Student: The target is 30S ribosomal protein S25e from Thermoprotei.

Target sequence: MVRNKPGKKESSGASRVSIASQIDLTLELIKRFERDLKRGAFNILTPYTLAQAYNIRISVAKKLLREAANRKLLVLYSGGRTPIYIKA

Starting binder sequence: SFTLDDAIRILRDLASSGSKDAALMRKPVVRAKAAIDAGGGSPDRQEEAAELLHNARTIIDYIEKNQ

In silico complex, binder last:
């Protein structure tokens, strides 16, 4: 029997946020994103970047980016349906 | 063999990856543009592809200016 998984038992990305966060913007998701930003987890951000990282809907990812920009954590670099954000 | 759907998939991947290497992105972007220019797919798919192409080019330009 393997005593310890040999560093291979990872949580899937989908299990890192609640189901409520997957379908709508929550304070839990915002706080998680703030922590990840502080840790340097992201560079150039689009809604696809966040949808992949947190397994959330594109609409939720867009709301999260807008909220982070409102909180001065991000700056809109390029607008449009697929906006690009960078760290403030 | 390289379709509009292939182009969209590649462009979405570039948008999600946060790549820091513009040189690695250029060839996929050129290939995606060629598939877009060849036509095909619905108007909605063409519009999505065009938006994603613009997004990928903007990301490349940002990386190059900030390297």
């Amino acid at each position: 029997m393997v005593r310890n998984k040999p560093g291979k038992k990872e949580s899937s990305g989908a299990s890192r946020v609640s189901i409520a966060s997957q379908i709508d913007l929550t304070l839990e998701l915002i706080k998680r994103f703030e922590r990840d930003l502080k840790r340097g987890a992201f560079n150039i951000l689009t809604p696809y970047t966040l949808a992949q990282a947190y397994n959330i809907r594109i609409s939720v990812a867009k709301k999260l980016l807008r909220e982070a920009a409102n909180r001065k954590l991000l700056v809109l670099y390029s607008g449009g349906r697929t906006p690009i954000y960078i760290k403030a | 063999s390289f379709t509009l759907d292939d182009a969209i998939r590649i462009l979405r991947d570039l948008a999600s990856s946060g790549s820091k290497d513009a040189a690695l992105m250029r060839k996929p972007v050129v290939r995606a543009k060629a598939a877009i220019d060849a036509g095909g797919g619905s108007p909605d798919r063409q519009e999505e592809a065009a938006e994603l192409l613009h997004n990928a080019r903007t990301i490349i330009d940002y990386i190059e200016k900030n390297q």

Tutor: All structures and binding outcomes here are predictions, with no affinity measurements behind them.

Student: What does Arg45→Asp do in the binder's third helix?

Tutor: It is computed to be favorable, and this candidate becomes the parent. Neither residue keeps steady contact with the target, and binder Asn55 and Ile63 actually lose packing against target Thr82 and Ile44, respectively. The contacts don't explain the gain, though a negative charge may suit a target rich in lysine and arginine.

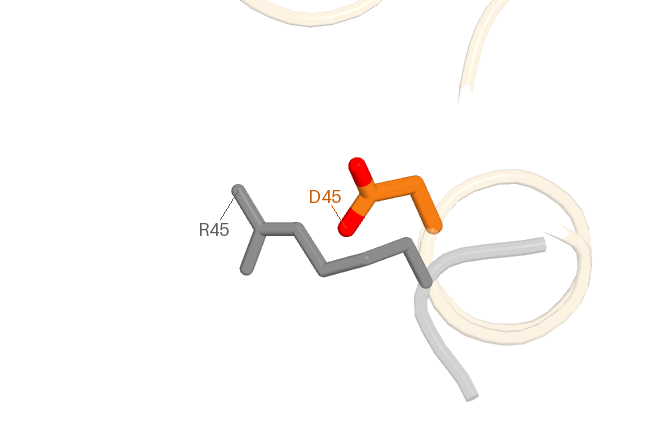
Arg45→Asp, with no target residue near enough to draw; close-ups show old side chains in gray, new ones in orange and target residues in blue. Throughout, dashed lines are the polar contacts of just the one model drawn; the text goes by what most predictions agree on, which may be fewer bonds.

Student: And Ala15→Leu, in the first helix?

Tutor: That swap is computed to be unfavorable, so the parent stays. Like alanine, leucine packs against target Tyr48 and hydrogen-bonds through its backbone to Thr46 and Thr49. The extra bulk finds no new partner and some packing appears elsewhere, leaving the cause unclear.

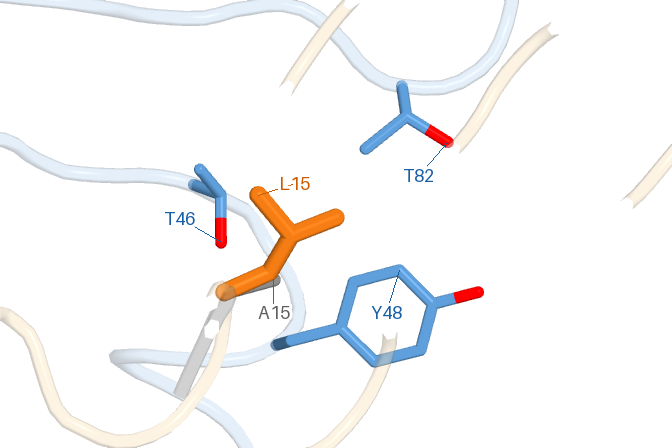
Ala15→Leu beside target Thr46, Tyr48 and Thr82.

Student: What about Leu52→Phe in the third helix?

Tutor: It is computed to be strongly unfavorable. The ring meets target Tyr48 as leucine does, but binder Ala15 loses its packing there. Binder Glu51 and Asn55 give up hydrogen bonds to the target backbone at Arg81 and Thr82, respectively, and bond to Thr82's side chain instead. A rigid ring may displace its neighbors.

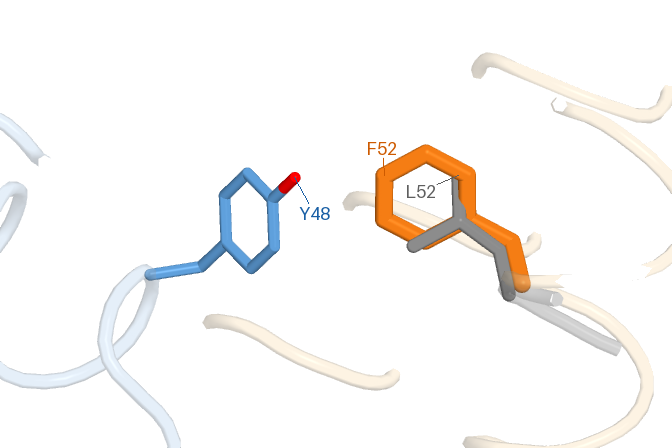
Leu52→Phe with target Tyr48.

Student: How does Asn55→His fare, a turn along that helix?

Tutor: Computed to be very unfavorable, it leaves no reliable binding pose. The parent's asparagine hydrogen-bonds to the backbone of target Thr82 and rests against Ile84. Histidine can form hydrogen bonds too, but its ring probably cannot reproduce the amide's fit.

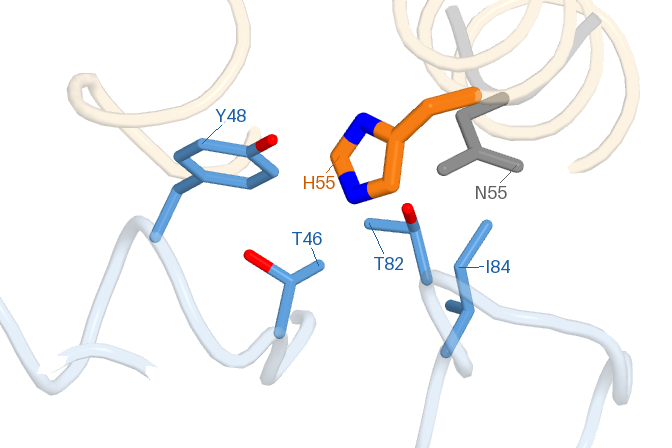
Asn55→His among target Thr46, Tyr48, Thr82 and Ile84.

Student: Suppose the swap is Leu52→Ala.

Tutor: The result is computed to be unfavorable. Alanine has no lasting contact with target Tyr48, and the binder shifts. Its Arg12 and Ala15 leave Tyr48, while its Asp21 gains hydrogen bonds and packing with target Asn43. A methyl group seems too short to replace leucine's packing.

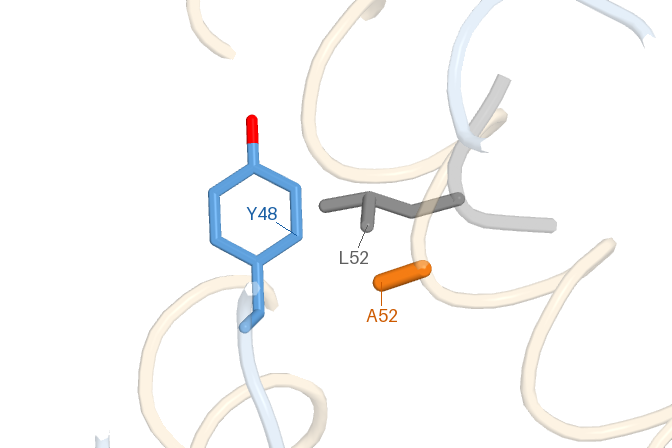
Leu52→Ala with target Tyr48.

Student: What happens with Ile59→Ser, also in the third helix?

Tutor: This is computed to be highly unfavorable, and the binder's placement becomes uncertain. Isoleucine lies against target Ile44, pairing nonpolar side chains. Small, polar serine would presumably leave that surface poorly covered.

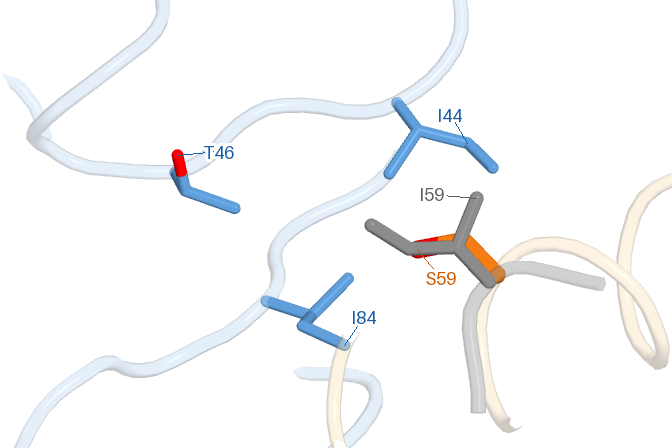
Ile59→Ser near target Ile44, Thr46 and Ile84.

Student: And Ile59→Thr?

Tutor: It too is computed to be strongly unfavorable, again without a trustworthy pose. Threonine keeps isoleucine's branching but is shorter and carries a hydroxyl. This suggests that contact with target Ile44 needs nonpolar bulk, which branching alone cannot supply.

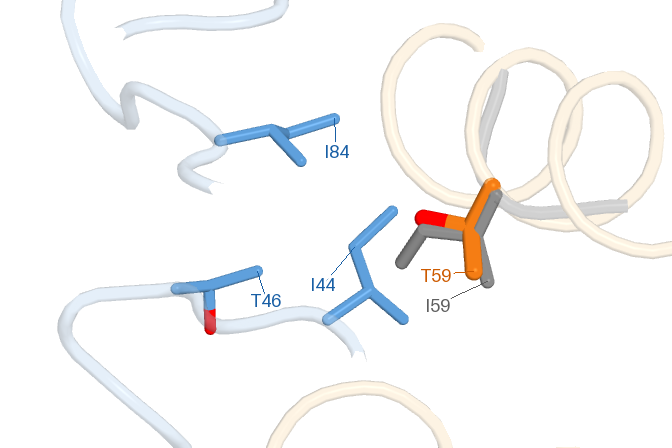
Ile59→Thr laid onto the parent's pose, with target Ile44, Thr46 and Ile84.

Student: What comes of Arg12→His/Glu47→Tyr/Leu52→Val together?

Tutor: The combination is computed to be very unfavorable, and no convincing pose emerges. In the parent, Arg12 and Leu52 both lean on target Tyr48, while Glu47 has no steady partner. Shortening both side chains at the tyrosine might weaken that patch, but no single swap can be blamed.

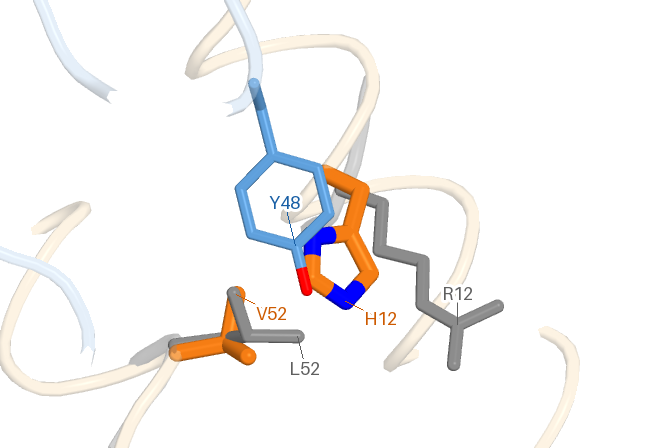
Arg12→His and Leu52→Val laid onto the parent's pose, with target Tyr48.

Student: How about Leu52→Trp?

Tutor: Tryptophan is computed to be unfavorable by a wide margin. It keeps contact with target Tyr48 and reaches Thr82 as well. However, binder Ala15 loses its contacts with Thr46 and Tyr48, and binder Ser16 trades its hydrogen bond to target Gln52 for a backbone bond to Thr49. As with phenylalanine, the ring may crowd the site.

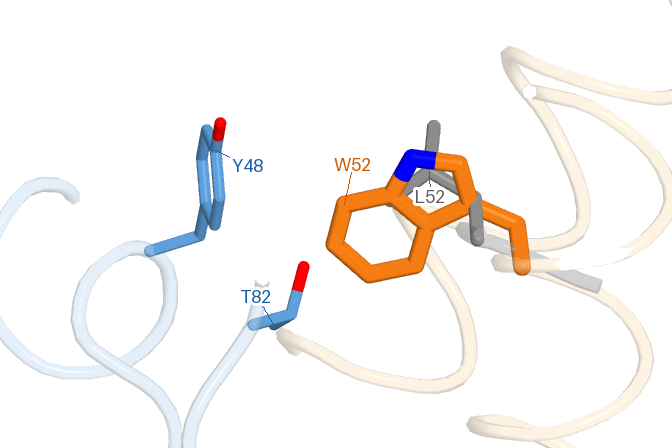
Leu52→Trp with target Tyr48 and Thr82.

Student: And Leu52→Met?

Tutor: This one is computed to be strongly favorable and becomes the parent. Methionine stays against target Tyr48 while the pose shifts. Binder Arg12 and Ala15 leave the tyrosine, and Asp21, in the second helix, packs against target Asn43 and hydrogen-bonds to its backbone and side chain. Alanine produces similar changes, so they alone cannot explain the gain. Flexible methionine may allow the shift while preserving the Tyr48 contact that alanine loses.

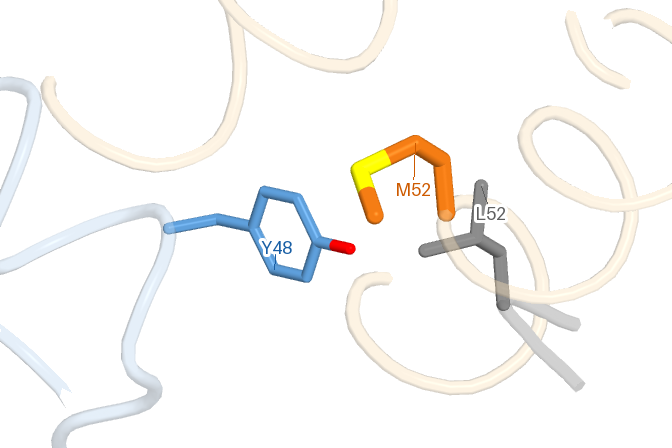
Leu52→Met with target Tyr48.

Student: What does Tyr62→Met do, near the end of the third helix?

Tutor: It is computed to be highly unfavorable. Tyrosine spans target Ile44, Tyr77 and Ile86, whereas methionine misses Ile86. Binder Asp21 also loses its hold on target Asn43. The broad ring likely covers this nonpolar patch better than a slender chain can.

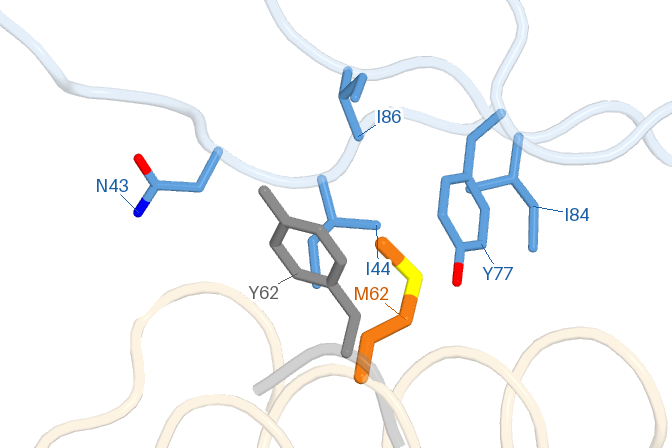
Tyr62→Met among target Asn43, Ile44, Tyr77, Ile84 and Ile86.

Student: What about Arg31→Lys in the second helix?

Tutor: That is computed to be about neutral, and the parent is unchanged. Arginine hydrogen-bonds to target Gln52, while lysine keeps the charge but makes no steady contact. The bond apparently contributes little.

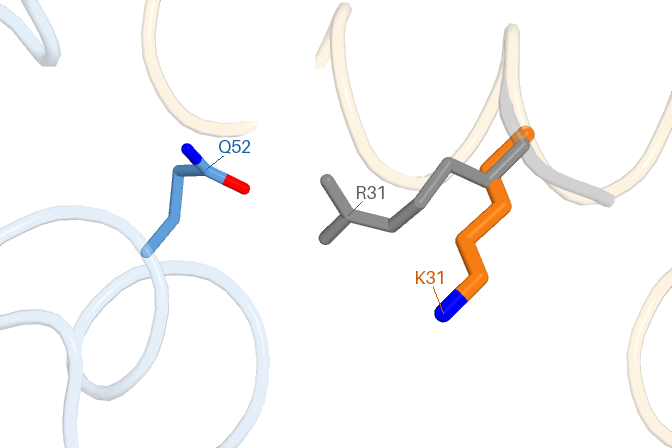
Arg31→Lys with target Gln52.

Student: And Glu47→Ile in the third helix?

Tutor: The computed outcome barely moves, so the swap is not kept. In this parent, glutamate forms a salt bridge with target Arg81. Isoleucine loses it, and binder Glu51 stops packing against target Thr82. Salt bridges exposed to water often add little, which may be the case here.

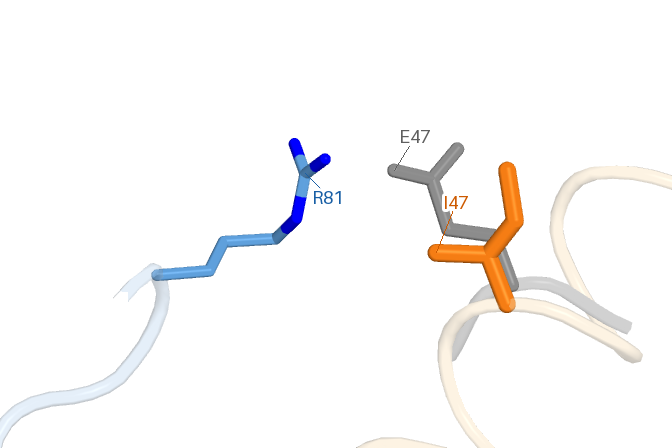
Glu47→Ile with target Arg81.

Student: How does Glu51→Gln compare?

Tutor: It is computed to be roughly even with the parent, which stays. Glutamate hydrogen-bonds to and packs against target Tyr48 and Thr82, and glutamine retains only the Thr82 packing. Neighbors may compensate, since binder Glu48 now touches Tyr48 and binder Asn55 hydrogen-bonds to Thr82.

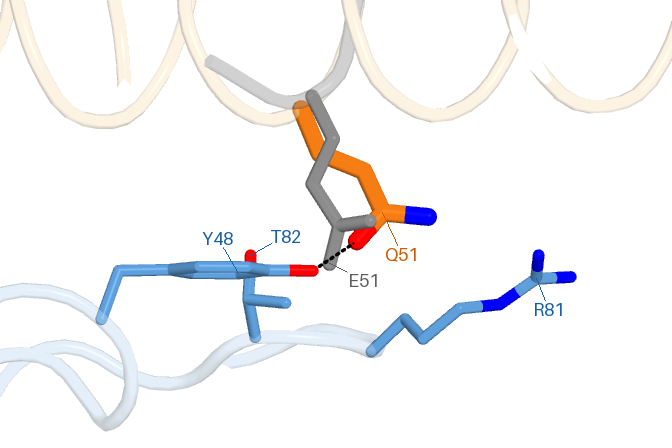
Glu51→Gln with target Tyr48, Arg81 and Thr82.

Student: What about Asn55→Gly?

Tutor: Glycine is computed to be strongly unfavorable. The parent's asparagine sits against target Thr46 and Thr82, but glycine only grazes Tyr48 and Thr82, and the binder adopts a different pose. Removing the side chain may both leave a gap and loosen the helix. Together with histidine, this points to a need for intermediate size.

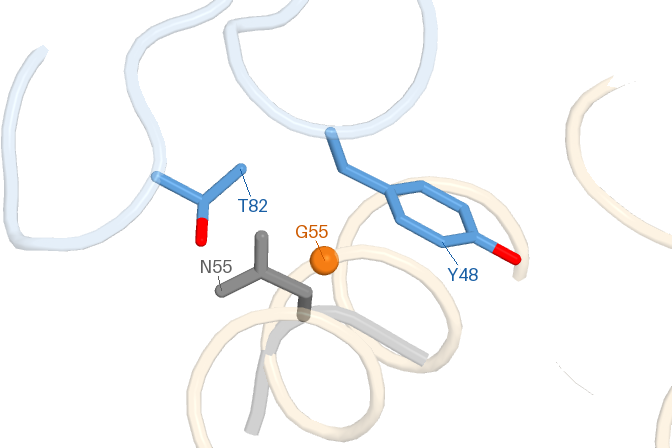
Asn55→Gly with the parent laid onto the new pose, beside target Tyr48 and Thr82.

Student: And Asp45→Asn?

Tutor: It is computed to be very unfavorable, although neither residue steadily touches the target. The pose shifts, with binder Arg12 and Ala15 returning to target Tyr48 and binder Asp21 letting go of Asn43. Aspartate outdoes both arginine and the similarly shaped asparagine in their respective comparisons, so its negative charge may matter indirectly.

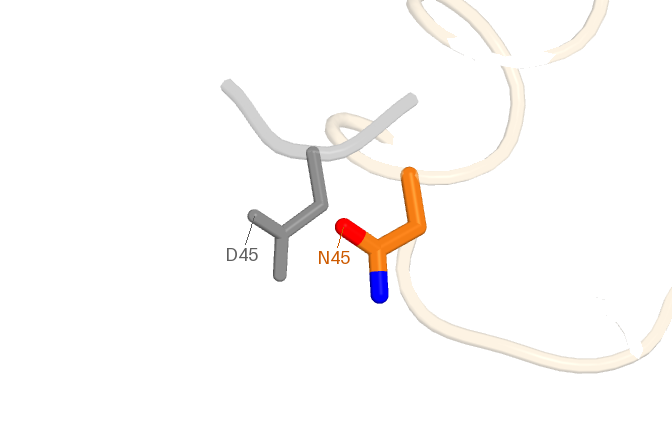
Asp45→Asn, with no target residue near enough to draw.

Student: What happens with Glu51→Val/Met52→Val/Thr58→Ile, all in the third helix?

Tutor: The set is computed to be favorable and becomes the parent. Val51 gives up glutamate's hydrogen bonds and packs against target Tyr48 and Arg81, while Val52 keeps methionine's contact with Tyr48. Ile58 retains threonine's packing on target Tyr77 and Ile84 and adds Ser78. Binder Met25 and Glu48 also engage Tyr48, Glu48 with a hydrogen bond. Better nonpolar coverage is a plausible cause, but the credit cannot be divided. Val52 also appears in the earlier unfavorable combination, so its surroundings may matter.

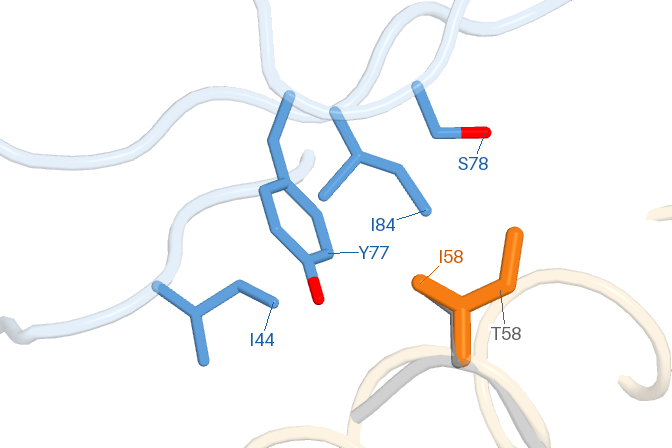
Thr58→Ile with target Ile44, Tyr77, Ser78 and Ile84.

Student: And Leu24→Met/Met25→Gln/Arg31→Lys in the second helix?

Tutor: Together they are computed to be unfavorable, so the parent stands. Leu24 packs against target Phe42, Thr49, Gln52 and Ala53, whereas Met24 meets only Phe42 and Leu45. Gln25 keeps methionine's contact with Thr49 and gains hydrogen bonds to it and the Ile44 backbone, but leaves Tyr48. Lys31 again drops the bond to Gln52. That swap is neutral alone in an earlier parent, so lost packing at binder positions 24 and 25 is the likelier cause.

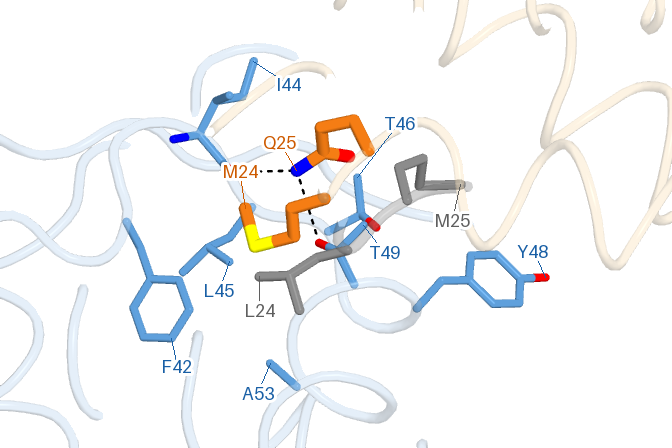
Leu24→Met and Met25→Gln with target Phe42, Ile44, Leu45, Thr46, Tyr48, Thr49 and Ala53.

Student: What does Pro28→Val do in that same helix?

Tutor: It is computed to be highly unfavorable, with no dependable pose. Proline nestles against target Tyr48 and Gln52. Valine is also nonpolar, so the loss probably reflects proline's compact ring or the way it shapes the backbone.

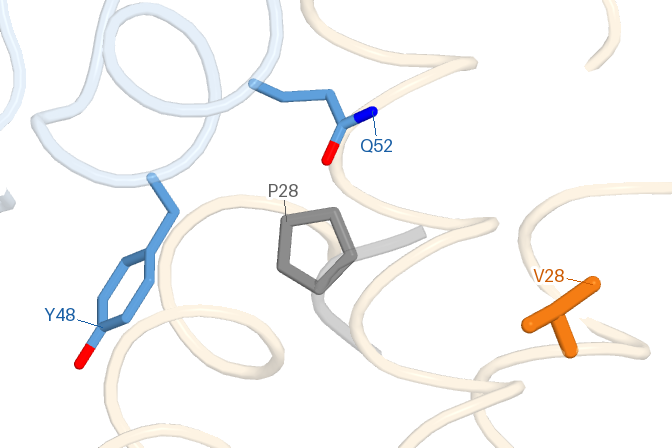
Pro28→Val laid onto the parent's pose, with target Tyr48 and Gln52.

Student: Which design is best overall?

Tutor: The one carrying Arg45→Asp/Glu51→Val/Leu52→Val/Thr58→Ile, with position 52 passing through methionine. It is computed to be far more favorable than the start, and its confidently predicted interface uses the second and third helices in place of the first and third.

Its sequence is: SFTLDDAIRILRDLASSGSKDAALMRKPVVRAKAAIDAGGGSPDDQEEAAVVLHNARIIIDYIEKNQ

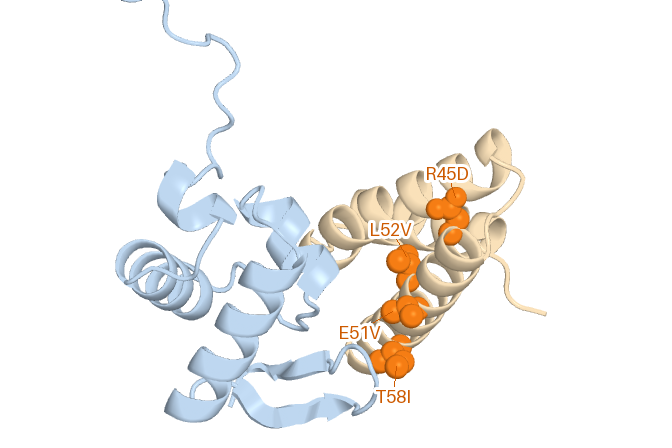
The final complex, with the target in pale blue, the binder in pale orange and side chains that differ from the start as orange spheres.

Student: So what does this target want from a binder?

Tutor: The predictions favor close, mostly nonpolar packing on two patches. One centers on target Tyr48, surrounded by binder Met25, Pro28, Glu48, Val51, Val52 and Asn55, with Leu24 covering nearby Phe42, Thr49, Gln52 and Ala53. They favor keeping proline at binder position 28 and a medium-sized aliphatic side chain at 52, either methionine or valine with its accompanying swaps.

The other patch comprises target Ile44, Tyr77, Ile84 and Ile86, covered by binder Ile58, Ile59 and Tyr62. There the predictions favor nonpolar bulk at 59 and a broad ring at 62. They also favor asparagine at 55, between the patches, and aspartate at 45, away from the interface. Binder Asp21's bonds to target Asn43 accompany the best designs, whereas the polar contacts of Arg31, Glu47 and Glu51 look individually dispensable.

On the binder, the predictions argue against aromatic rings or alanine at 52, histidine or glycine at 55, small polar residues at 59, and giving up the negative charge at 45.